The surface this binder covers is a patch of helices and adjoining loops, where charged side chains lie among prolines and aromatic rings. It belongs to the target, a bacterial HTH luxR-type domain-containing protein, and the binder is an antibody Fv. Structures and outcomes alike are computed rather than measured, so every verdict on binding is a prediction from a modelled interface.

Target sequence: MARPPGRWPGMDHQLSPREAEVVAFITQGLSNQDITERAYLSMNTVKTYIRSAYLKMGVTTRSQAVRWGMQHGMDDPRQSQ

Starting design: VH: EVQLQQSGAELVRPGALVKLSCKASGFTIIDYVIHWVKQRPEQGLELIGWINPHEGKTIYDPKFQDKASITADTSSNTAYLQLSSLTSEDTAVYYCARLYLGKIDYWGQGTTLTVSS VL: DIKMTQSPSSMSASLGESVTITCKASRDVKNKLSWYQQKPWKSPKTLIYYADKLMDGVPSRFSGSGSGQDYSLTISSLESDDTATYYCLQLARYPSTFGSGTKLELK

Co-folded model of the target and the binder:
Amino acid sequence: MARPPGRWPGMDHQLSPREAEVVAFITQGLSNQDITERAYLSMNTVKTYIRSAYLKMGVTTRSQAVRWGMQHGMDDPRQSQ
Amino acid sequence: EVQLQQSGAELVRPGALVKLSCKASGFTIIDYVIHWVKQRPEQGLELIGWINPHEGKTIYDPKFQDKASITADTSSNTAYLQLSSLTSEDTAVYYCARLYLGKIDYWGQGTTLTVSS
Amino acid sequence: DIKMTQSPSSMSASLGESVTITCKASRDVKNKLSWYQQKPWKSPKTLIYYADKLMDGVPSRFSGSGSGQDYSLTISSLESDDTATYYCLQLARYPSTFGSGTKLELK
């Protein structure tokens, strides 16, 4: 069965693939340092994605971001289906 | 559909330089990490290195640091592996692969490089 | 470098049997271990990530287990399509390193 190409979690909320990756890891409870190691990103880049993702998600705190991610199924590392 | 389409087989002489390509379709490479993997005939898989095109960061396994150069061209959505000073030890199949969400989820079909004197 | 010791290097088994392939890491890889299947003349295919999570589309007869330094891939109820070489890969520390491979053949 064919699936749509190029889908990623949070796409419907205009998150980029990298922003979505970072938010997914945040929802899983990873620290910023853990995210740099898991996603192969510098700390500055992780923080930049967090800032831009939070704006798109309409949240301002990490606990709000975790709640948002759980509500949108981002705690599963698989792409949204 | 996500695909990594690699360039065709190469037959080259020792001492030459070759540049292998890995064209992505169905996603934009700027948003992902691309790995390069070497497999010699009848042998296992070895990581060469990876590139994060967004940051322009490239990391190599130390034994490939003087052999390989990994680049990406985001305008053509293509990653490249350049190999220099070729010897018979470089005869192998070379794969590109995408890392996303902590896993390698797509592999290219491989490019066979033969270095023959 | 983290050395991955994979065993056995080859094995033969019959249709319907269960087989287990192991990877031992020289250090704790914290479940950042993946399993790959490679058939002759084909690129590798990812089966398992994070030690025990199945990639979409991979049959449930494949399973991964383990923690720390010791990991296993189990294939229950072998089918002819399972003839391949299997590799583990640790993604815990750079440089990421593959196991040496296990060639699985049917009797």
């Amino acid at each position: 069965m064919a699936r749509p190409p190029g889908r990623w979690p949070g796409m419907d909320h205009q998150l980029s693939p990298r922003e979505a990756e970072v938010v997914a890891f945040i929802t899983q409870g990873l620290s910023n340092q853990d995210i740099t190691e898991r996603a192969y990103l510098s700390m500055n880049t992780v923080k930049t994605y967090i800032r831009s993702a939070y704006l798109k998600m309409g949240v301002t705190t990490r606990s709000q971001a975790v709640r948002w991610g759980m509500q949108h199924g981002m705690d599963d590392p698989r792409q949204s289906q | 559909e996500v695909q990594l389409q690699q360039s065709g087989a190469e037959l080259v002489r020792p001492g030459a330089l070759v540049k292998l390509s890995c064209k992505a379709s169905g996603f934009t490479i700027i948003d992902y990490v691309i790995h390069w993997v070497k497999q010699r005939p009848e042998q296992g898989l070895e990581l060469i290195g990876w590139i994060n095109p967004h940051e322009g960061k490239t990391i190599y396994d130390p034994k490939f640091q003087d052999k390989a150069s990994i680049t990406a061209d985001t305008s053509s959505n293509t990653a490249y592996l350049q190999l220099s000073s070729l010897t018979s030890e470089d005869t192998a199949v070379y794969y590109c692969a995408r890392l996303y969400l902590g896993k390698i989820d797509y592999w290219g079909q491989g490019t066979t490089l033969t270095v023959s004197s | 470098d983290i050395k991955m010791t994979q065993s056995p290097s080859s094995m033969s088994a019959s249709l319907g049997e269960s087989v287990t392939i192991t990877c031992k890491a020289s250090r704790d890889v914290k479940n950042k271990l993946s399993w790959y299947q490679q058939k002759p003349w084909k690129s590798p295919k990812t089966l398992i990530y994070y030690a025990d999570k199945l990639m979409d589309g991979v049959p449930s007869r494949f399973s991964g287990s383990g923690s720390g330094q010791d990991y296993s891939l189990t294939i229950s109820s072998l089918e002819s399509d399972d003839t391949a070489t299997y590799y583990c890969l640790q993604l815990a520390r750079y440089p990421s390193t593959f196991g040496s491979g296990t060639k699985l053949e049917l009797k």

Numbering is sequential along each chain. Antibody residues are marked heavy-chain or light-chain, and unmarked residues are the target's.

At the start, heavy-chain V33, H35, W50 and L99 gather around the target's Y40, while heavy-chain D31, Y32 and Y100 lie against P17. Heavy-chain E55 hydrogen-bonds to S42 and T45, and light-chain Y50 to R38. Each mutant is built on the best design so far and compared with it.

Q: What happens with heavy-chain D31T, W50F and L101Y together?

A: The predicted effect is negative. Originally, heavy-chain D31 in CDR-H1 touches P17, heavy-chain W50 in CDR-H2 meets Y40, and heavy-chain L101 in CDR-H3 rests on E21. A smaller ring beside Y40 or a bulkier one beside E21 might spoil the fit, but the mutant cannot be placed reliably on the target, so the cause stays open.

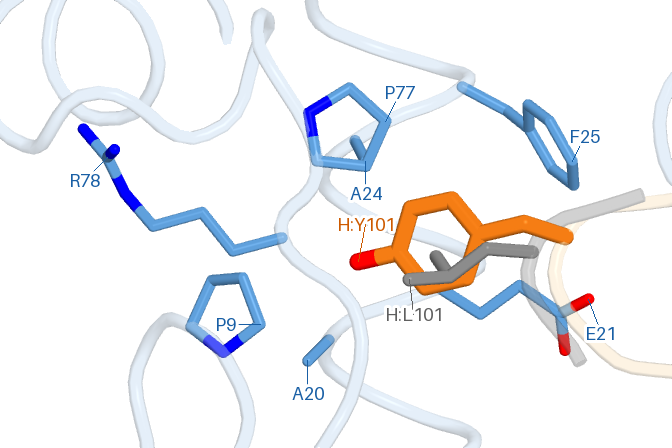
Heavy-chain L101Y near E21, A24 and F25, with the old side chain gray, the new one orange and target residues blue. Throughout, dashed lines are the polar contacts of just the one model drawn; only those that persist from model to model count as bonds in the text.

Q: How do heavy-chain W50I and E55T fare alongside light-chain Y50W?

A: They are predicted to destabilize the complex greatly. The model finds no dependable binding arrangement. The substitutions remove an aromatic partner of Y40, the carboxylate that bonds to S42 and T45, and the tyrosine that bonds to R38. Any of these could matter.

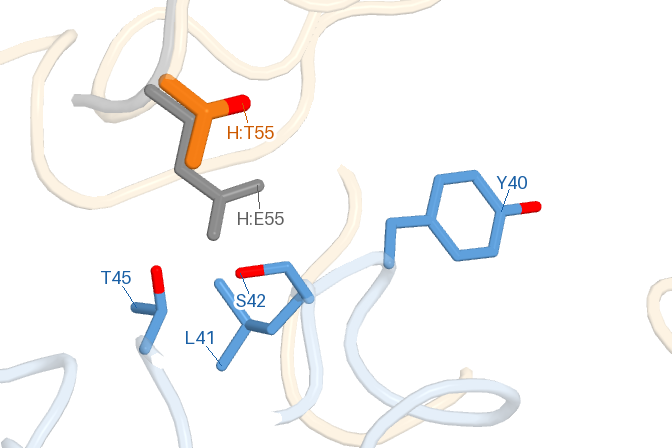
Heavy-chain E55T, laid onto the earlier design's pose, beside L41, S42 and T45.

Q: What does heavy-chain D31E do alone?

A: The modelled interface is essentially unchanged, and the starting design stays. Glutamate, like aspartate, touches P17 and hydrogen-bonds to R18 through its own backbone. That bond does not use the side chain, which may explain why extra length makes little difference.

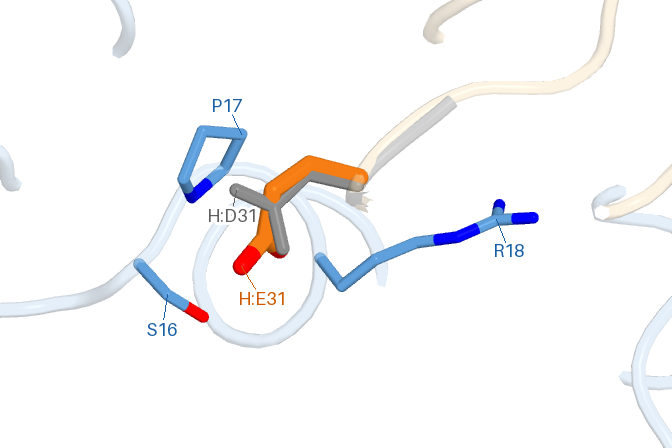
Heavy-chain D31E beside S16, P17 and R18.

Q: What about heavy-chain V33L and L101D with light-chain S96R?

A: The calculation strongly disfavors this mutant. Its position on the target is uncertain, so any explanation is an inference. Heavy-chain V33 sits against Y40 and light-chain S96 in CDR-L3 grazes it, so larger residues could crowd that ring. Heavy-chain L101D also puts a negative charge where leucine met the acidic E21.

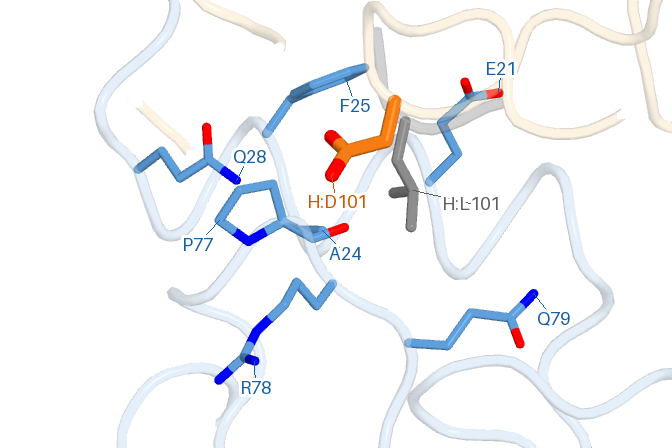
Heavy-chain L101D, laid onto the earlier design's pose, near E21, A24 and F25.

Q: What follows from combining heavy-chain D31E, H54F and L99H?

A: The modelled interface improves, and this becomes the best design so far. Heavy-chain E31 now leans on R18 as well as P17. In CDR-H2, heavy-chain F54 settles against T45, which the histidine only brushed. In CDR-H3, heavy-chain H99 keeps the Y40 contact and adds a hydrogen bond to the R38 backbone, something a leucine side chain cannot do. Heavy-chain N52 loses its bond to R18.

Since heavy-chain D31E was neutral alone, the other two are likelier sources of the gain, though this mutant cannot separate them.

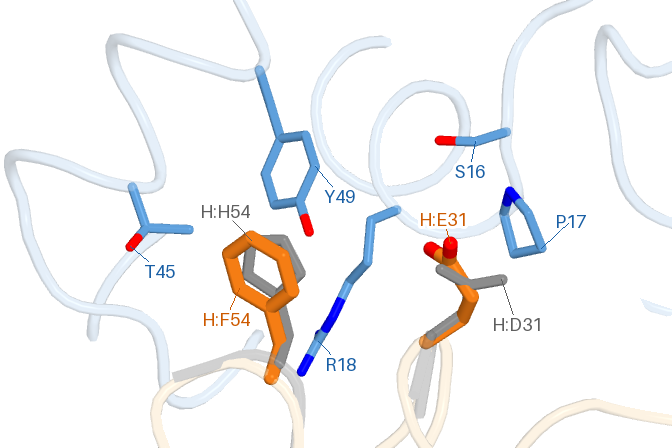
Heavy-chain D31E and H54F with P17, R18, T45 and Y49.

Q: How does heavy-chain G26I, in CDR-H1, fare?

A: It is predicted to stabilize the complex and is carried forward. The glycine made a backbone-to-backbone hydrogen bond with G6, whereas the isoleucine lies against P5 in the target's N-terminal loop. The pose shifts, bringing heavy-chain Q3 and F27 onto P5 and letting heavy-chain R98 bond to its backbone. A nonpolar side chain suits a proline ring, though the gain may come from the wider rearrangement.

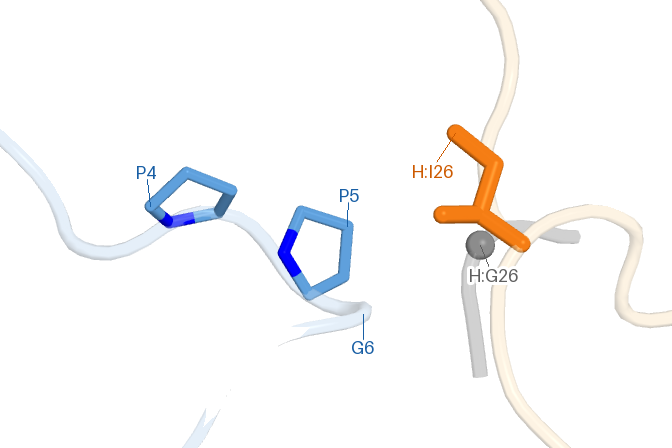
Heavy-chain G26I beside P4, P5 and G6.

Q: What is the effect of heavy-chain E55Q?

A: The modelled interface deteriorates sharply. Glutamine still touches L41 and bonds to the S42 backbone, but the bonds to the S42 and T45 side chains disappear. A charged carboxylate accepts hydrogen bonds more strongly than an amide of similar size, which probably suits these hydroxyls. Elsewhere, heavy-chain F54 gains contact with Y49, while light-chain D52 loses its bonds to Q79 and S80.

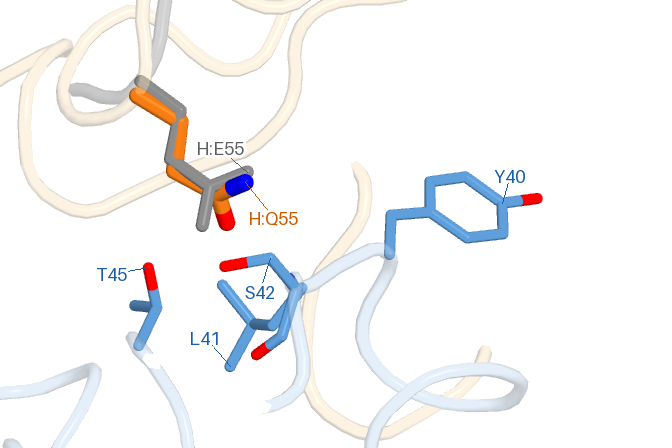
Heavy-chain E55Q beside L41, S42 and T45.

Q: How do heavy-chain I26G, Y100W and L101M behave together?

A: This combination is disfavored by the calculation. In CDR-H3, tryptophan keeps the tyrosine's contacts with W8, P17 and E21, and methionine holds E21 while also reaching A24. The restored glycine regains its bond to G6, but the contacts around P5 go. Undoing the earlier gain plausibly contributes, although the other substitutions may share the cost.

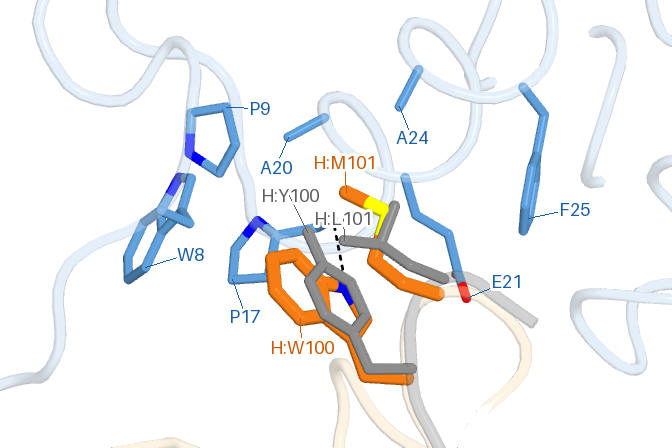
Heavy-chain Y100W and L101M with W8, P17, E21 and A24.

Q: What comes of pairing heavy-chain Y100W with light-chain K32R?

A: The pair is predicted to destabilize the complex. The tryptophan again preserves the existing contacts. In the best design so far, light-chain K32 in CDR-L1 forms a salt bridge with E37. Arginine instead lies against R38, trading an attractive pairing for a potentially repulsive one. Light-chain bonds to Q79 and S80 are also lost, and neither substitution can be blamed alone.

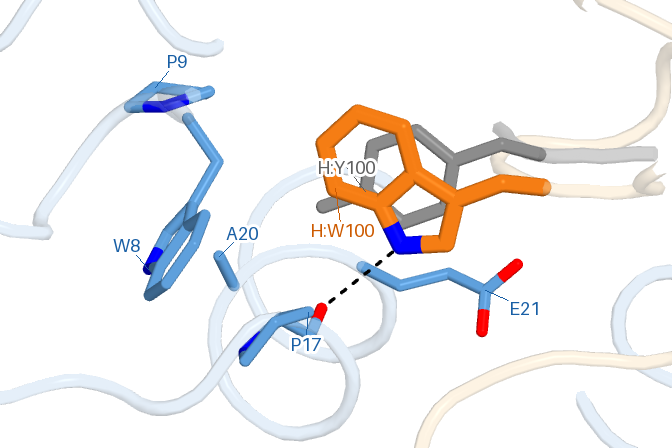
Heavy-chain Y100W among W8, P17 and E21.

Q: And heavy-chain I26G with light-chain D52N?

A: The modelled interface deteriorates. Glycine again gives up the P5 contacts for a bond to G6. In CDR-L2, the asparagine keeps its backbone bonds to S80 but lacks the aspartate's bond to Q79. The mutant thus loses contacts at both ends of the target, and either loss could contribute.

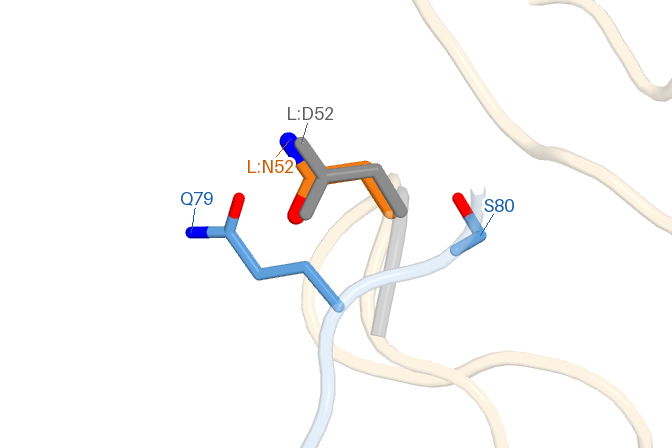
Light-chain D52N beside Q79 and S80.

Q: What does heavy-chain Y100W do by itself?

A: Its predicted effect is negative. Both rings touch W8, P17 and E21 and bond to the P17 backbone, so local contacts do not explain the result. Farther away, light-chain D52 and K53 lose their bonds to Q79, while light-chain S63 meets Q81. The larger ring may subtly alter how the antibody sits, and it could have contributed in both earlier mutants that carried it.

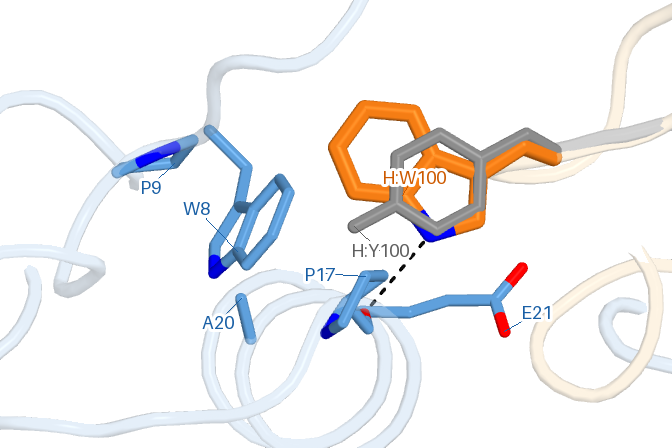
Heavy-chain Y100W with W8, P9, P17, A20 and E21.

Q: How does heavy-chain Y32P fare with light-chain D52N?

A: The calculation disfavors the pair by a wide margin. No trustworthy pose emerges. Proline removes the aromatic ring that lay against P17 and constrains the CDR-H1 backbone. It is the likelier cause, since the earlier mutant with light-chain D52N still docked, but it is not tested alone.

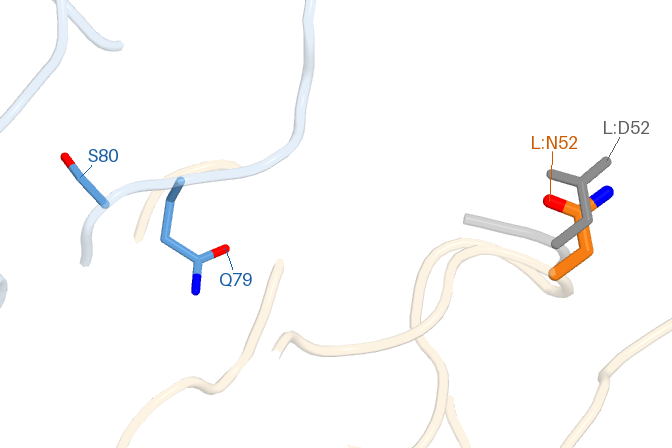
Light-chain D52N with Q79 and S80.

Q: What happens with heavy-chain H99L, a return to the starting residue?

A: This substitution is predicted to destabilize the complex. Leucine still touches Y40 but cannot supply the histidine's bond to the R38 backbone, and light-chain K53 loses its bond to Q79. In this setting, the polar ring appears to be useful.

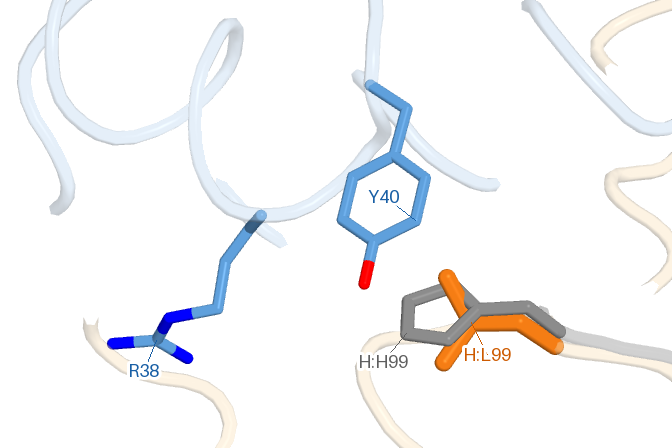
Heavy-chain H99L beside R38 and Y40.

Q: And if heavy-chain H99L is accompanied by light-chain P95S?

A: The predicted effect is positive, and both substitutions enter the best design so far. The bond from heavy-chain position 99 to R38 is again lost, and neither proline nor serine at light-chain position 95 steadily touches the target. Its CDR-L3 neighbours, however, gain contacts: the backbone of light-chain A92 bonds to Y40, and light-chain R93 lies against Y40 and bonds to the T36 backbone. Heavy-chain Q3, F27 and R98 let go of P5.

Because heavy-chain H99L alone was disfavored, the serine makes the difference in this background. Removing proline's constraint may let the loop settle closer to Y40.

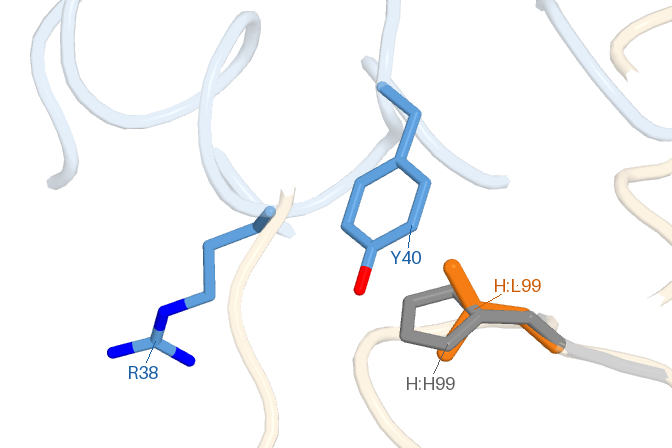
Heavy-chain H99L with R38 and Y40.

Q: What is the result of heavy-chain Y32W?

A: It is predicted to destabilize the complex severely. Tryptophan extends beyond P17 to R18 and E21, and heavy-chain L101 gains F25. But heavy-chain Y100 loses both its contact with P17 and its bond to that backbone, and light-chain K53 leaves P77. The larger ring seems to displace a well-placed neighbour, so touching more residues need not help.

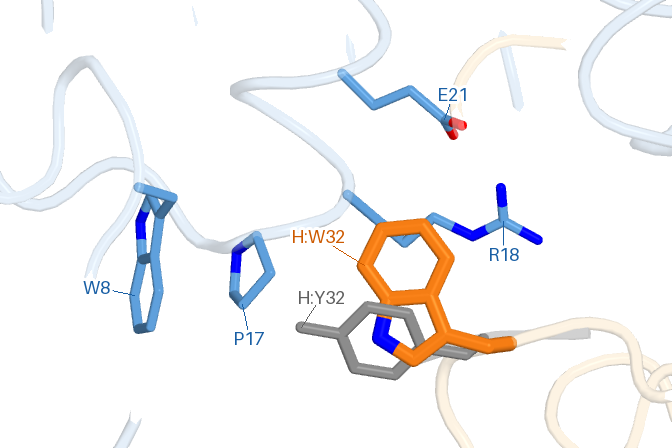
Heavy-chain Y32W among W8, P17, R18 and E21.

Q: What do light-chain Y49G, Y50S and A92F do together?

A: The modelled interface deteriorates greatly. Glycine loses the framework tyrosine's contact with P77. Serine only grazes R38, which the CDR-L2 tyrosine both rested against and bonded to. Phenylalanine skims E37 and Y40 without the alanine's backbone bond. The pose shifts: light-chain R93 meets E37, light-chain K32 moves against the like-charged R38, and light-chain D52 releases Q79 and S80. Losing the aromatic supports is a plausible cause, but no substitution is isolated.

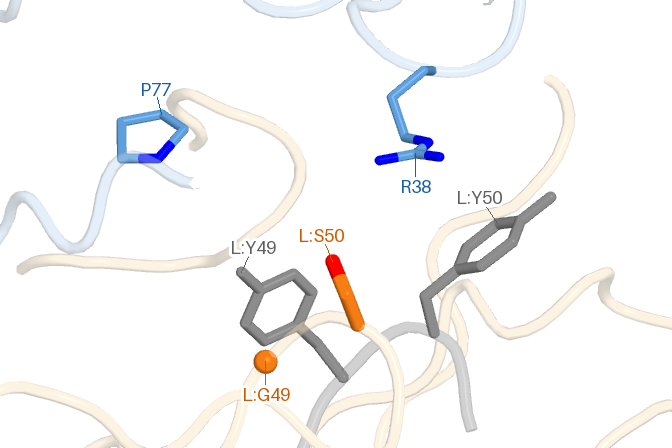
Light-chain Y50S and Y49G with R38 and P77.

Q: What about heavy-chain V33Y with E55F?

A: The predicted effect is strongly negative. The model cannot settle on a placement. Tyrosine may be too large for the valine's spot against Y40, and phenylalanine cannot make the glutamate's bonds to S42 and T45.

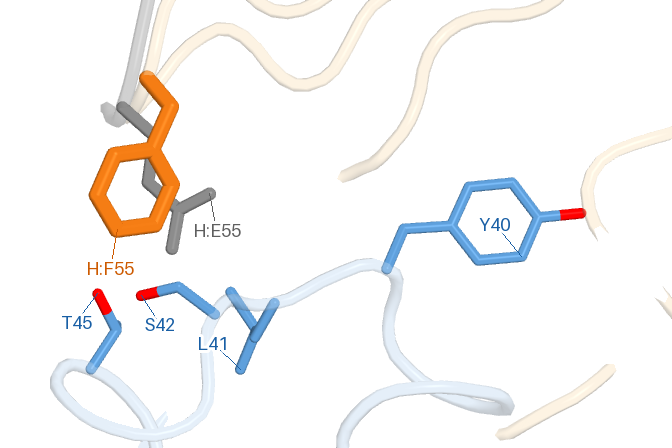
Heavy-chain E55F, laid onto the earlier design's pose, near Y40, S42 and T45.

The best design overall comes from the mutant pairing heavy-chain H99L with light-chain P95S. It differs from the start by heavy-chain G26I, D31E and H54F and light-chain P95S. The calculation favors it far above the starting design and models its interface with confidence.

Final design: VH: EVQLQQSGAELVRPGALVKLSCKASIFTIIEYVIHWVKQRPEQGLELIGWINPFEGKTIYDPKFQDKASITADTSSNTAYLQLSSLTSEDTAVYYCARLYLGKIDYWGQGTTLTVSS VL: DIKMTQSPSSMSASLGESVTITCKASRDVKNKLSWYQQKPWKSPKTLIYYADKLMDGVPSRFSGSGSGQDYSLTISSLESDDTATYYCLQLARYSSTFGSGTKLELK

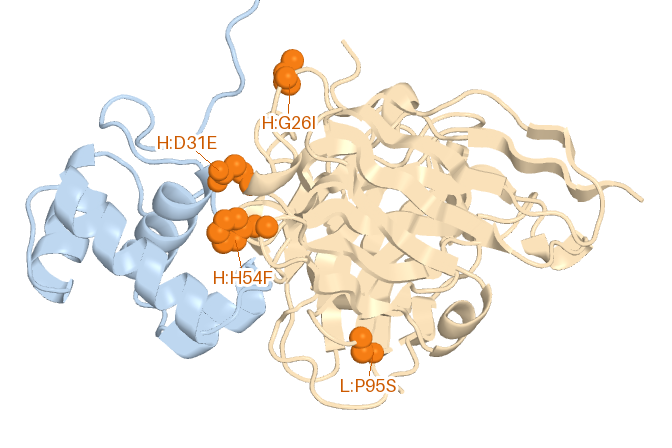
The whole final complex, with the target pale blue, the binder pale orange and side chains that differ from the start as orange spheres.

The predictions favor a binder that surrounds the target's Y40 with heavy-chain V33, H35, W50 and L99 and light-chain A92 and R93, helped indirectly by serine at light-chain position 95. They favor tyrosines at heavy-chain positions 32 and 100 against P17, and a carboxylate at heavy-chain position 55 for S42 and T45. Heavy-chain position 31 accepts either acidic residue. Isoleucine is preferred to glycine at heavy-chain position 26, although in the final model it bonds to G6 through its backbone rather than resting on P5.

With less direct evidence, the models support heavy-chain F54 against T45, heavy-chain L101 against E21, light-chain K32 opposite E37, light-chain Y49 and Y50 at P77 and R38, and light-chain D52 at Q79. The clearest things to avoid are tryptophan in place of either tyrosine at P17 and loss of the charge at heavy-chain position 55. Extra bulk around Y40 and like charges near E21 or R38 also look unfavorable, though they appear only in combined mutants.